# A nanobody on the helices and strands of a Fusobacterium thioesterase

The surface covered by this nanobody belonged to a thioesterase family protein from Fusobacterium. It took in a stretch of exposed strands, a neighbouring helix, an acidic loop and the helix near the C-terminus. A structure prediction model generated all the structures and binding outcomes here, and none was measured.

Target sequence: MKDGLKEGMKLTHTKIVGSEETAAKIASGTLEVYGTPYLVAFMEKTSLDIVAPFLDENESTVGIAMNMKHLRANKVGDEISCESTLVKIEGRKLTFEVKAMYKDIVIGEGVHERFVIDVNKFLSKLN

Starting nanobody: QVQLVESGGGLVQPGGSLRLSCAASRSLSDFWLVGWYRQAPGKERESVASHLDNGKTFYADSVKGRFTISRDNAKNTVYLQMNSLKPEDTAVYYCTTALRYSTDLSWGQGTQVTVSS

Predicted structure:
């Protein structure tokens, strides 16, 4: 890893809930609301983007845990945001606090963990 | 419960090109890694190209500058453009993916690429 990654670093992303991101698209369900797996992906993307500038050419991160709550429903077309904060660095393990918002209302929150990997080493050991 | 179907393999002369395709049974956004491995007769499988969810791509040294991995999320399809093919590229090529939060790879059945005069 390059120098400069520090605890306390934050990033905020915004997006519009898309028609392909509803609970109905991922299950046999009937609700046209923002699906939890897509919120998890949004939290994950926001977190990995904090670290991305500090990764060496052969490095990446892999998500190893997401412990989150989906607190509010959103419709297609809602503009939502996610803030991720890097709260702990333990060697190659990175811990993030994630918080998603809609119009100042918390719609989801949790803790996300990622692990820094050497990609070439990882790929060479998969059989 | 991931199904991967490769196509586009075949016989090609040295210096030729092929484009491999891999159709996935689920959204490419479900994977943190998509990629291609190959196995030549009598050799171990080797990673050829990978495309990660952070946008980074990785290539074996032997194919850098000649092969390009890409993806079309709307079609749930991963591609490998293979240019300037050499006899040494002869192998079975496998599409691979890893679901988020998993390090287990899913594999296609493979497609044969043969580079011969």

Residues were numbered sequentially along each chain, without an antibody numbering scheme. Each mutant was made from the best design so far, called the parent, and compared with it.

## The binder's loops across the strands and C-terminal helix

We begin with W32F, R100F and L105F. The binder's Trp32, in CDR1, had rested on target Val62, Ile117 and Phe122, while in CDR3 Arg100 grazed target Glu44 and Leu105 lay on target Leu126. Relative to the parent, this mutant was predicted to bind far worse. It had no reliable pose, so its contacts could not be read, though a smaller ring at 32 may have underfilled that hydrophobic patch.

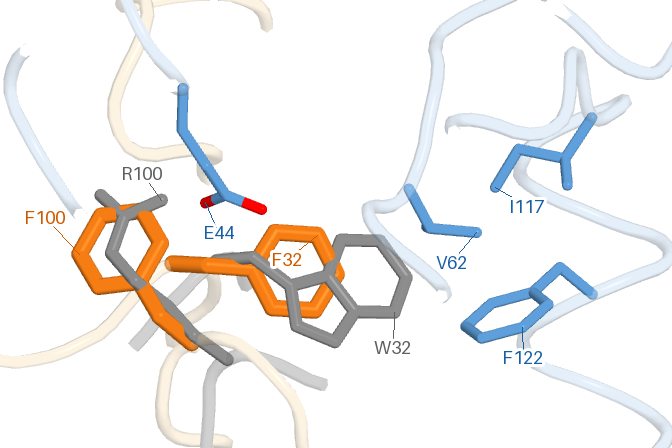
W32F and R100F near target Glu44, Val62, Ile117 and Phe122, with old side chains gray, new ones orange and target residues blue. Dashes in these pictures mark polar contacts in a single prediction; the text follows the consensus of the predictions, so the two can differ.

Next came L52Y, R100Y and Y101S. Besides Arg100, these replaced the binder's Leu52, a CDR2 residue on target Val119, and Tyr101, which spread over target Glu44, His112 and the strand from Gly63 to Met66. In the model, the mutations appeared to impair binding severely, and the placement became uncertain. Serine probably could not cover what the ring had.

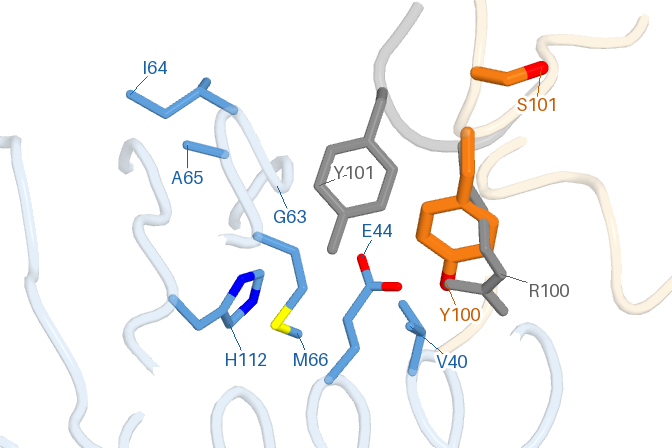
Y101S and R100Y laid onto the parent's pose, near target Glu44, Gly63 to Met66 and His112.

L52I, R100T and T103F changed the same binder leucine and arginine, plus Thr103, which touched target Phe122. Think of this set as a large predicted downgrade. No trustworthy pose emerged, although Tyr101 was intact, so that ring alone was apparently not enough.

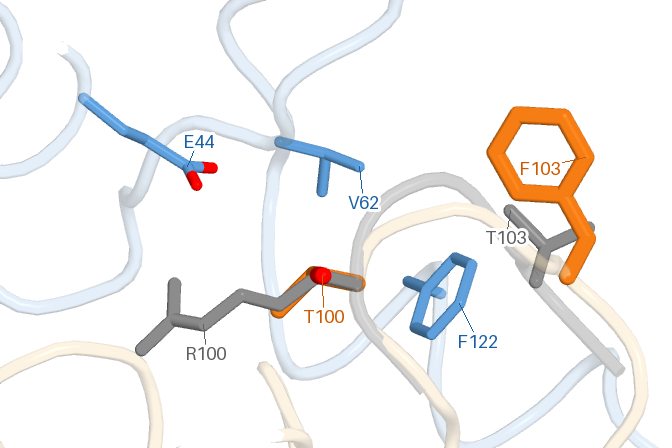
T103F and R100T laid onto the parent's pose, near target Glu44, Val62 and Phe122.

W32R, K56H and F58M paired the tryptophan site with CDR2. There the binder's Lys56 hydrogen-bonded to the backbone of target Asp56 and Glu59, and Phe58 leaned on target Asn58 and Val119. These changes sharply decreased predicted affinity and left the docking unresolved. A charge on the hydrophobic patch and a shorter reach toward the loop were both plausible costs.

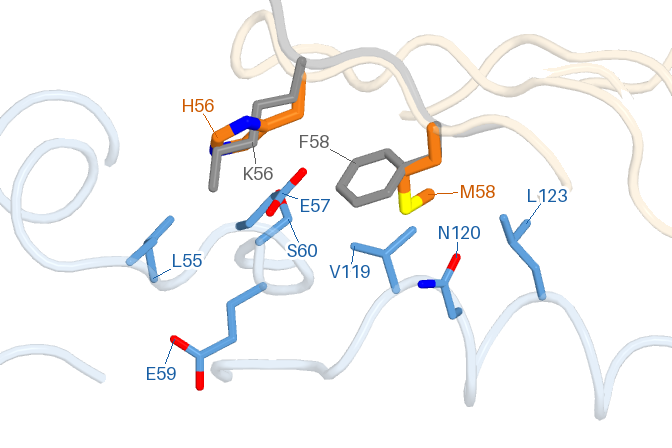
F58M and K56H laid onto the parent's pose, near target Glu57, Glu59, Val119 and Leu123.

L33P, S50T and Y101N replaced the binder's Leu33 on target Phe122, Ser50 at the edge of target Leu123, and the tyrosine on the strand. The model expected binding to fall steeply and offered no dependable pose. Proline might have distorted CDR1, and asparagine lacked the tyrosine's broad face.

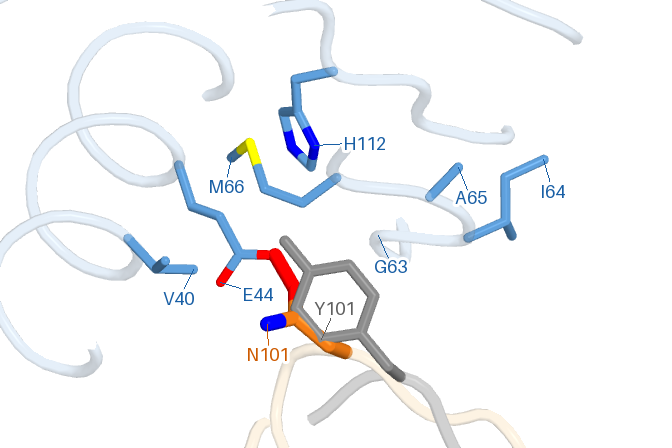
Y101N beside target Val40, Glu44, Gly63 to Met66 and His112.

L52E, Y101L and L105E altered the binder's contacts with target Val119, the strand and Leu126, respectively. The computed result was much weaker binding, with no settled pose. Glutamates probably suited those hydrophobic partners poorly, so we cannot judge the leucine at 101 separately.

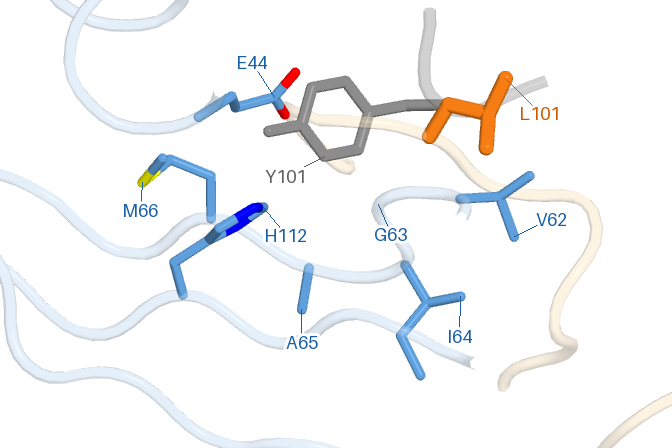
Y101L beside target Glu44, Val62 to Met66 and His112.

## CDR2, the acidic loop and the area around Glu44

D53S, N54R and Y101V changed the binder's Asp53, which had no steady partner, Asn54, which hydrogen-bonded to target Ser60, and again the tyrosine on the strand. This mutant probably bound far worse than the parent, and the model could not place it reliably. Valine may have been too small for the strand, or arginine too long for Ser60.

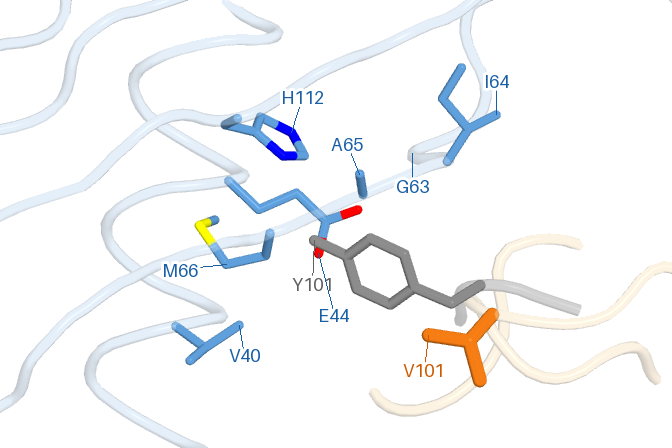
Y101V laid onto the parent's pose, near target Val40, Glu44, Gly63 to Met66 and His112.

N54Q, K56R and F58R all lay in CDR2, where the old residues held target Ser60, the loop backbone, and Asn58 and Val119. Together they appeared to impair modelled binding greatly, leaving no credible pose. Extra positive charge might seem to suit an acidic loop, but the parent's bonds there were to backbone and perhaps depended more on geometry.

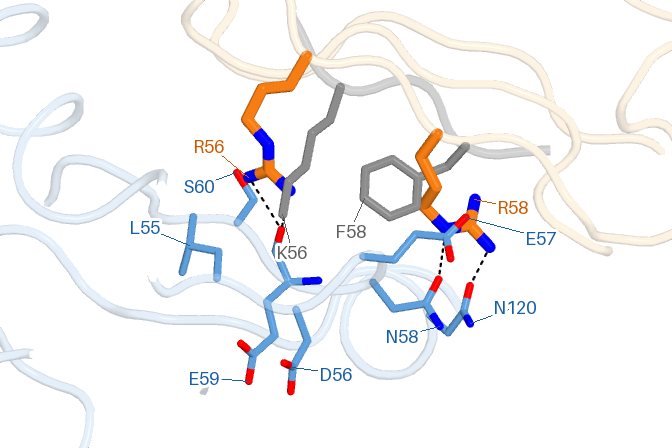
F58R and K56R beside target Leu55 to Ser60 and Asn120.

S29I, N54D and Y101F changed a residue in each CDR. The binder's Ser29 had no steady contact, Asn54 bonded to target Ser60, and Tyr101 covered the strand. This combination was a predicted upgrade and became the parent. Ile29 reached target Tyr38 and Ala41, and Asp54 kept the Ser60 bond while adding target Leu48. Phe101 stayed on the strand, trading target His112 for Val40. Elsewhere, the binder's Arg100 gained target Ala41, while Trp32 lost target Ile117. Added hydrophobic packing probably helped, though no single mutation could be credited.

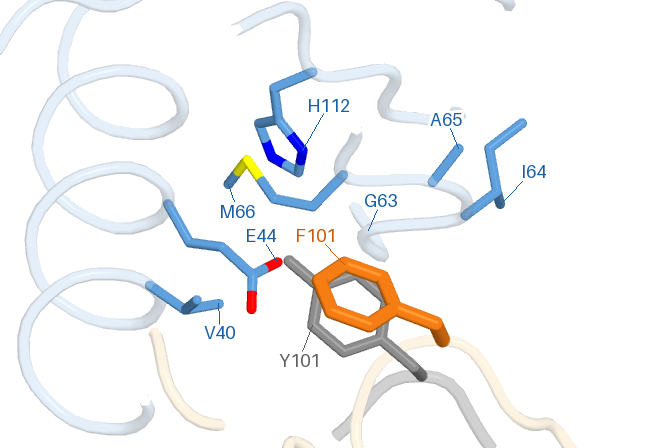
Y101F beside target Val40, Glu44, Gly63 to Met66 and His112.

Then came L33M, D53N and L99A. In the new parent, Leu33 touched target Leu123, Asp53 sat near the like charge of target Glu44, and Leu99 had no steady partner. The changes increased predicted affinity, and all were carried forward. Met33 kept Leu123, Ala99 made no steady contact, and Asn53 only brushed target Glu44, Leu48 and Arg114. Relief of charge repulsion was the likeliest explanation.

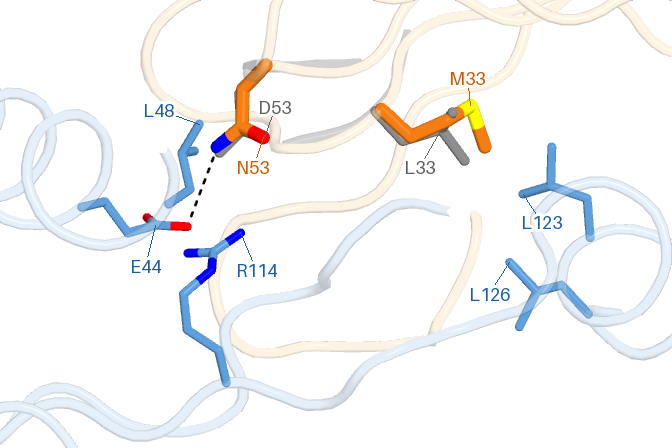
D53N and L33M near target Glu44, Leu48, Arg114, Leu123 and Leu126.

N53D, D104E and L105F changed that lightly touching asparagine, the binder's unengaged Asp104, and Leu105 on target Leu126. The model expected binding to fall. Asp53 again faced target Glu44, Glu104 found no partner, and Phe105 stayed on Leu126. The binder's Phe101 gained target His112, but Thr103 lost target Phe122 and Leu126. The decline fitted the repulsion idea without isolating it.

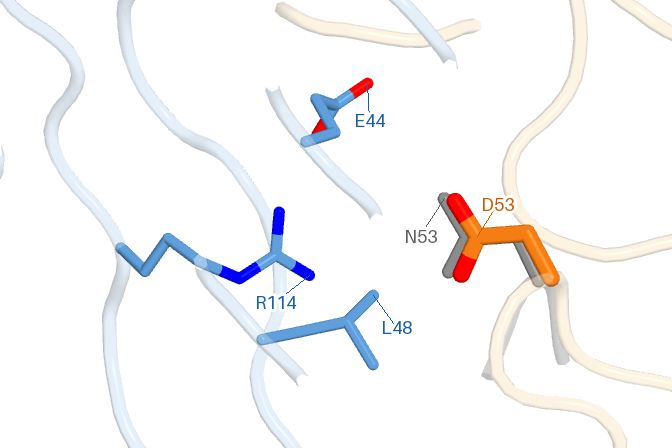
N53D near target Glu44, Leu48 and Arg114.

## CDR3 between the strand and Phe122

D54E, F101N and L105N replaced the binder's contacts with target Leu48 and Ser60, the strand, and Leu126. Binding was computed to be far weaker, and no convincing pose remained. Small polar amides at both CDR3 sites probably gave up too much hydrophobic surface.

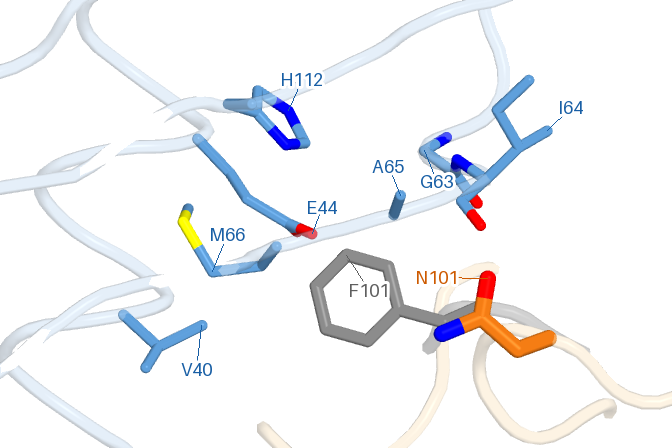
F101N beside target Val40, Glu44, Gly63 to Met66 and His112.

M33L, N53D and F101S changed the binder's methionine on target Leu123, the asparagine near target Glu44, and the ring on the strand. Relative to the parent, predicted binding was far worse. Ser101 only skimmed target Gly63 to Met66, Leu33 hardly reached Leu123, and Asp53 brought back the like charge. New contacts from the binder's Ser27 to target Ile26 and from Arg100 to Glu44 apparently could not make up for these losses.

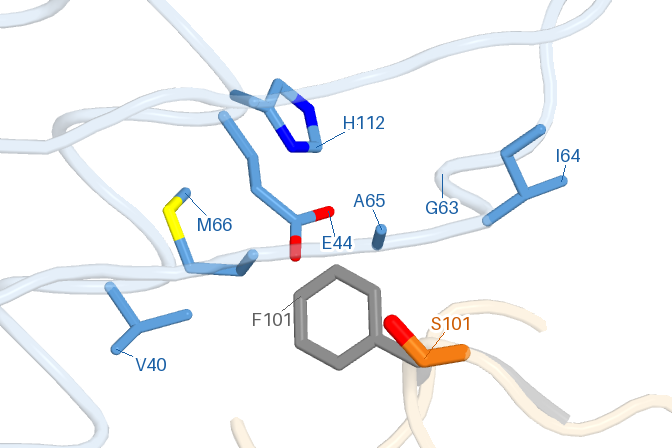
F101S beside target Val40, Glu44, Gly63 to Met66 and His112.

M33L, A98V and L105F altered the binder's Met33 on target Leu123, the unengaged Ala98, and Leu105 on target Leu126. They appeared to improve modelled binding, and this mutant became the parent. Leu33 and Phe105 both settled on target Phe122. The binder's Trp32 regained target Ile117 and Ser50 packed against target Leu123, although Phe58 lost target Asn58 and Thr103 lost Leu126. The cluster around Phe122 probably helped, while any role for Val98 was not evident from contacts. Notice that M33L and L105F had each appeared in poorer mutants: an outcome belonged to the whole combination.

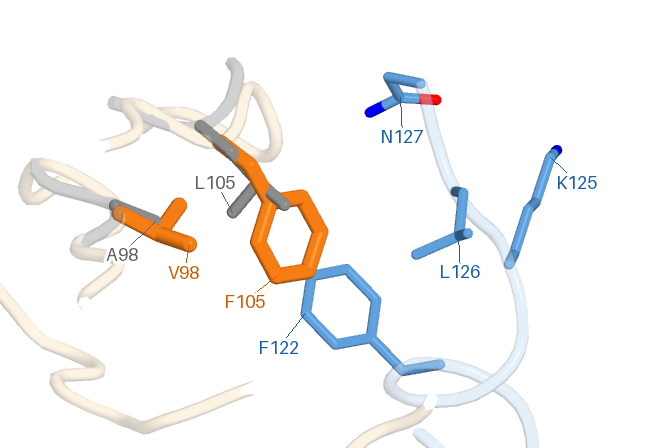
L105F and A98V, with target Phe122, Lys125, Leu126 and Asn127.

## The hydrophobic patch and the rim of the interface

W32I, K56Q and D104N replaced the binder's tryptophan on target Val62, Ile117 and Phe122, the lysine bonded to the loop, and the unengaged aspartate. Think of these as a large downgrade in predicted binding. Ile32 kept only Val62, Gln56 bonded only to the target's Glu59 backbone, and Asn104 grazed target Asn127. The binder's Thr103 and Phe105 also left Phe122, and Phe101 left target Glu44, suggesting that the tryptophan had supported its neighbours.

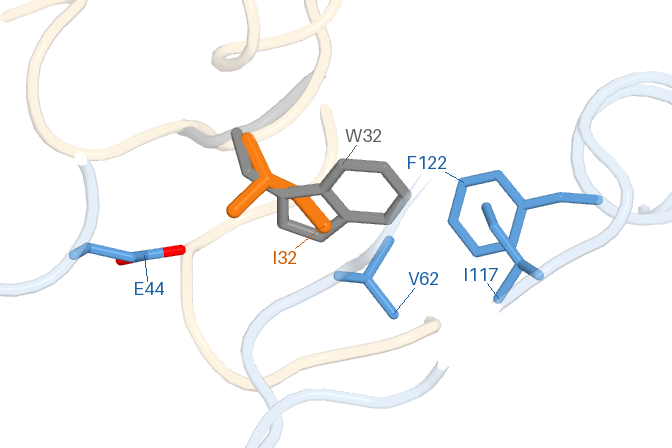
W32I near target Glu44, Val62, Ile117 and Phe122.

N53S, F58P and R100L changed the binder's Asn53 near target Glu44, Phe58 on target Val119, and Arg100, which by now packed on target Ala41 and formed a salt bridge with Glu44. The changes greatly decreased predicted affinity. Ser53 just brushed target Leu48, Leu100 scarcely met Glu44, and Pro58 touched target Val119 and Leu123. The lost salt bridge was a likely cost, and proline may have strained the backbone.

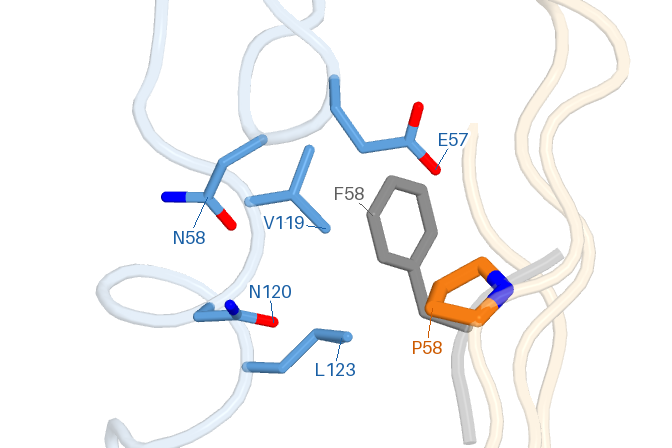
F58P near target Glu57, Asn58, Val119, Asn120 and Leu123.

K56H, F58L and S102R replaced the binder's loop-binding lysine, the ring on target Val119, and Ser102, which grazed target Val62 and Gly63. Here the model expected binding to drop. Leu58 kept Val119 and Arg102 added no firm contact, while His56 lost the backbone bonds and Trp32 slipped off target Ile117. Histidine was probably too short to stand in for lysine.

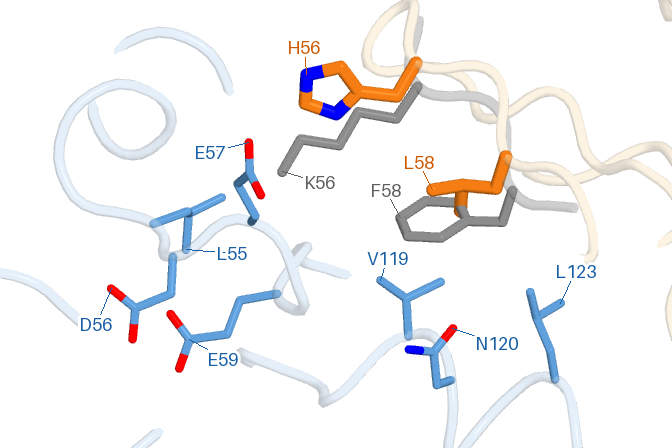
F58L and K56H near target Leu55 to Glu57, Glu59, Val119 and Leu123.

I29S, F101Y and F105L restored starting residues. The binder's Ile29 had packed on target Tyr38 and Ala41, Phe101 had covered the strand with a backbone hydrogen bond to target Gly63, and Phe105 had met target Phe122. Computed binding was much weaker. Ser29 hardly touched the helix, and Leu105 returned to target Leu126. Tyr101 gained target His112 and a hydrogen bond to target Glu44, but lost Val40 and the Gly63 bond. The binder's Leu33 also shifted from Phe122 to target Leu123. The new polar bond apparently did not repay the lost packing.

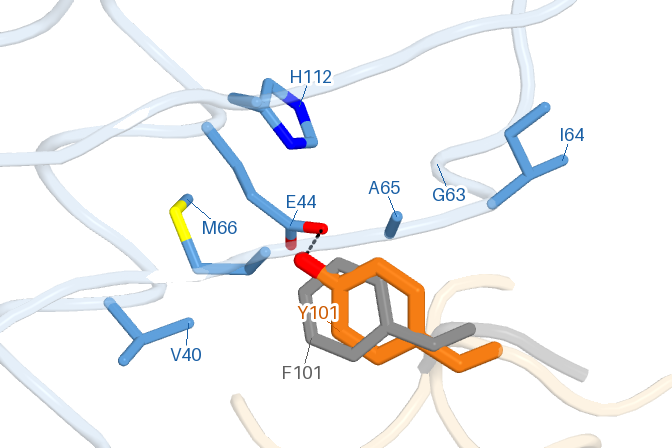
F101Y beside target Val40, Glu44, Gly63 to Met66 and His112.

## What the whole surface wanted

The best design carried S29I, D53N, N54D, A98V, L99A, Y101F and L105F, with position 33 back at leucine. It was predicted to bind far better than the start, with a confidently modelled interface.

Final nanobody: QVQLVESGGGLVQPGGSLRLSCAASRSLIDFWLVGWYRQAPGKERESVASHLNDGKTFYADSVKGRFTISRDNAKNTVYLQMNSLKPEDTAVYYCTTVARFSTDFSWGQGTQVTVSS

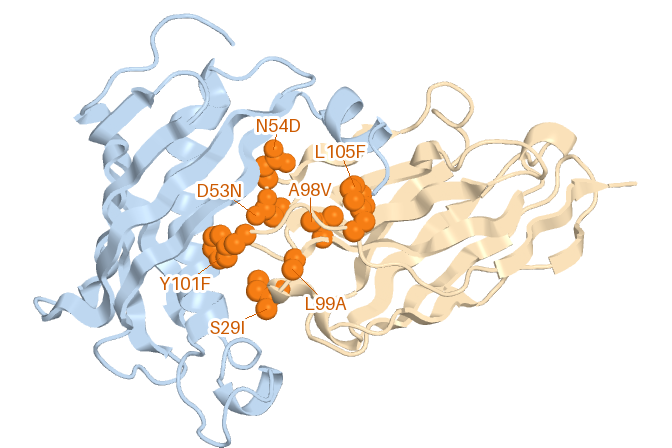
The final complex, with the target pale blue, the binder pale orange and side chains that differ from the start as orange spheres.

Because mutations always came in groups, the preferences at individual positions remained inferences. The predictions favored an aromatic ring at binder position 101, best seen as phenylalanine, on the target's Gly63 to Met66 strand. They favored Trp32, Leu33, Thr103 and Phe105 gathered around target Phe122, with Ile29 on target Tyr38 and Ala41, and Leu52 and Phe58 on target Val119. From the framework, the binder's Tyr37 bonded to the target's Leu123 backbone and joined Arg45 and Trp107 against target Leu126.

Around that packing, the predictions favored binder Arg100 paired with target Glu44, a neutral residue at 53, Asp54 on target Ser60, and Lys56 reaching the acidic loop's backbone. They disfavored losing the ring at 101, replacing the tryptophan at 32, putting charges on the hydrophobic contacts, and placing an acid beside target Glu44.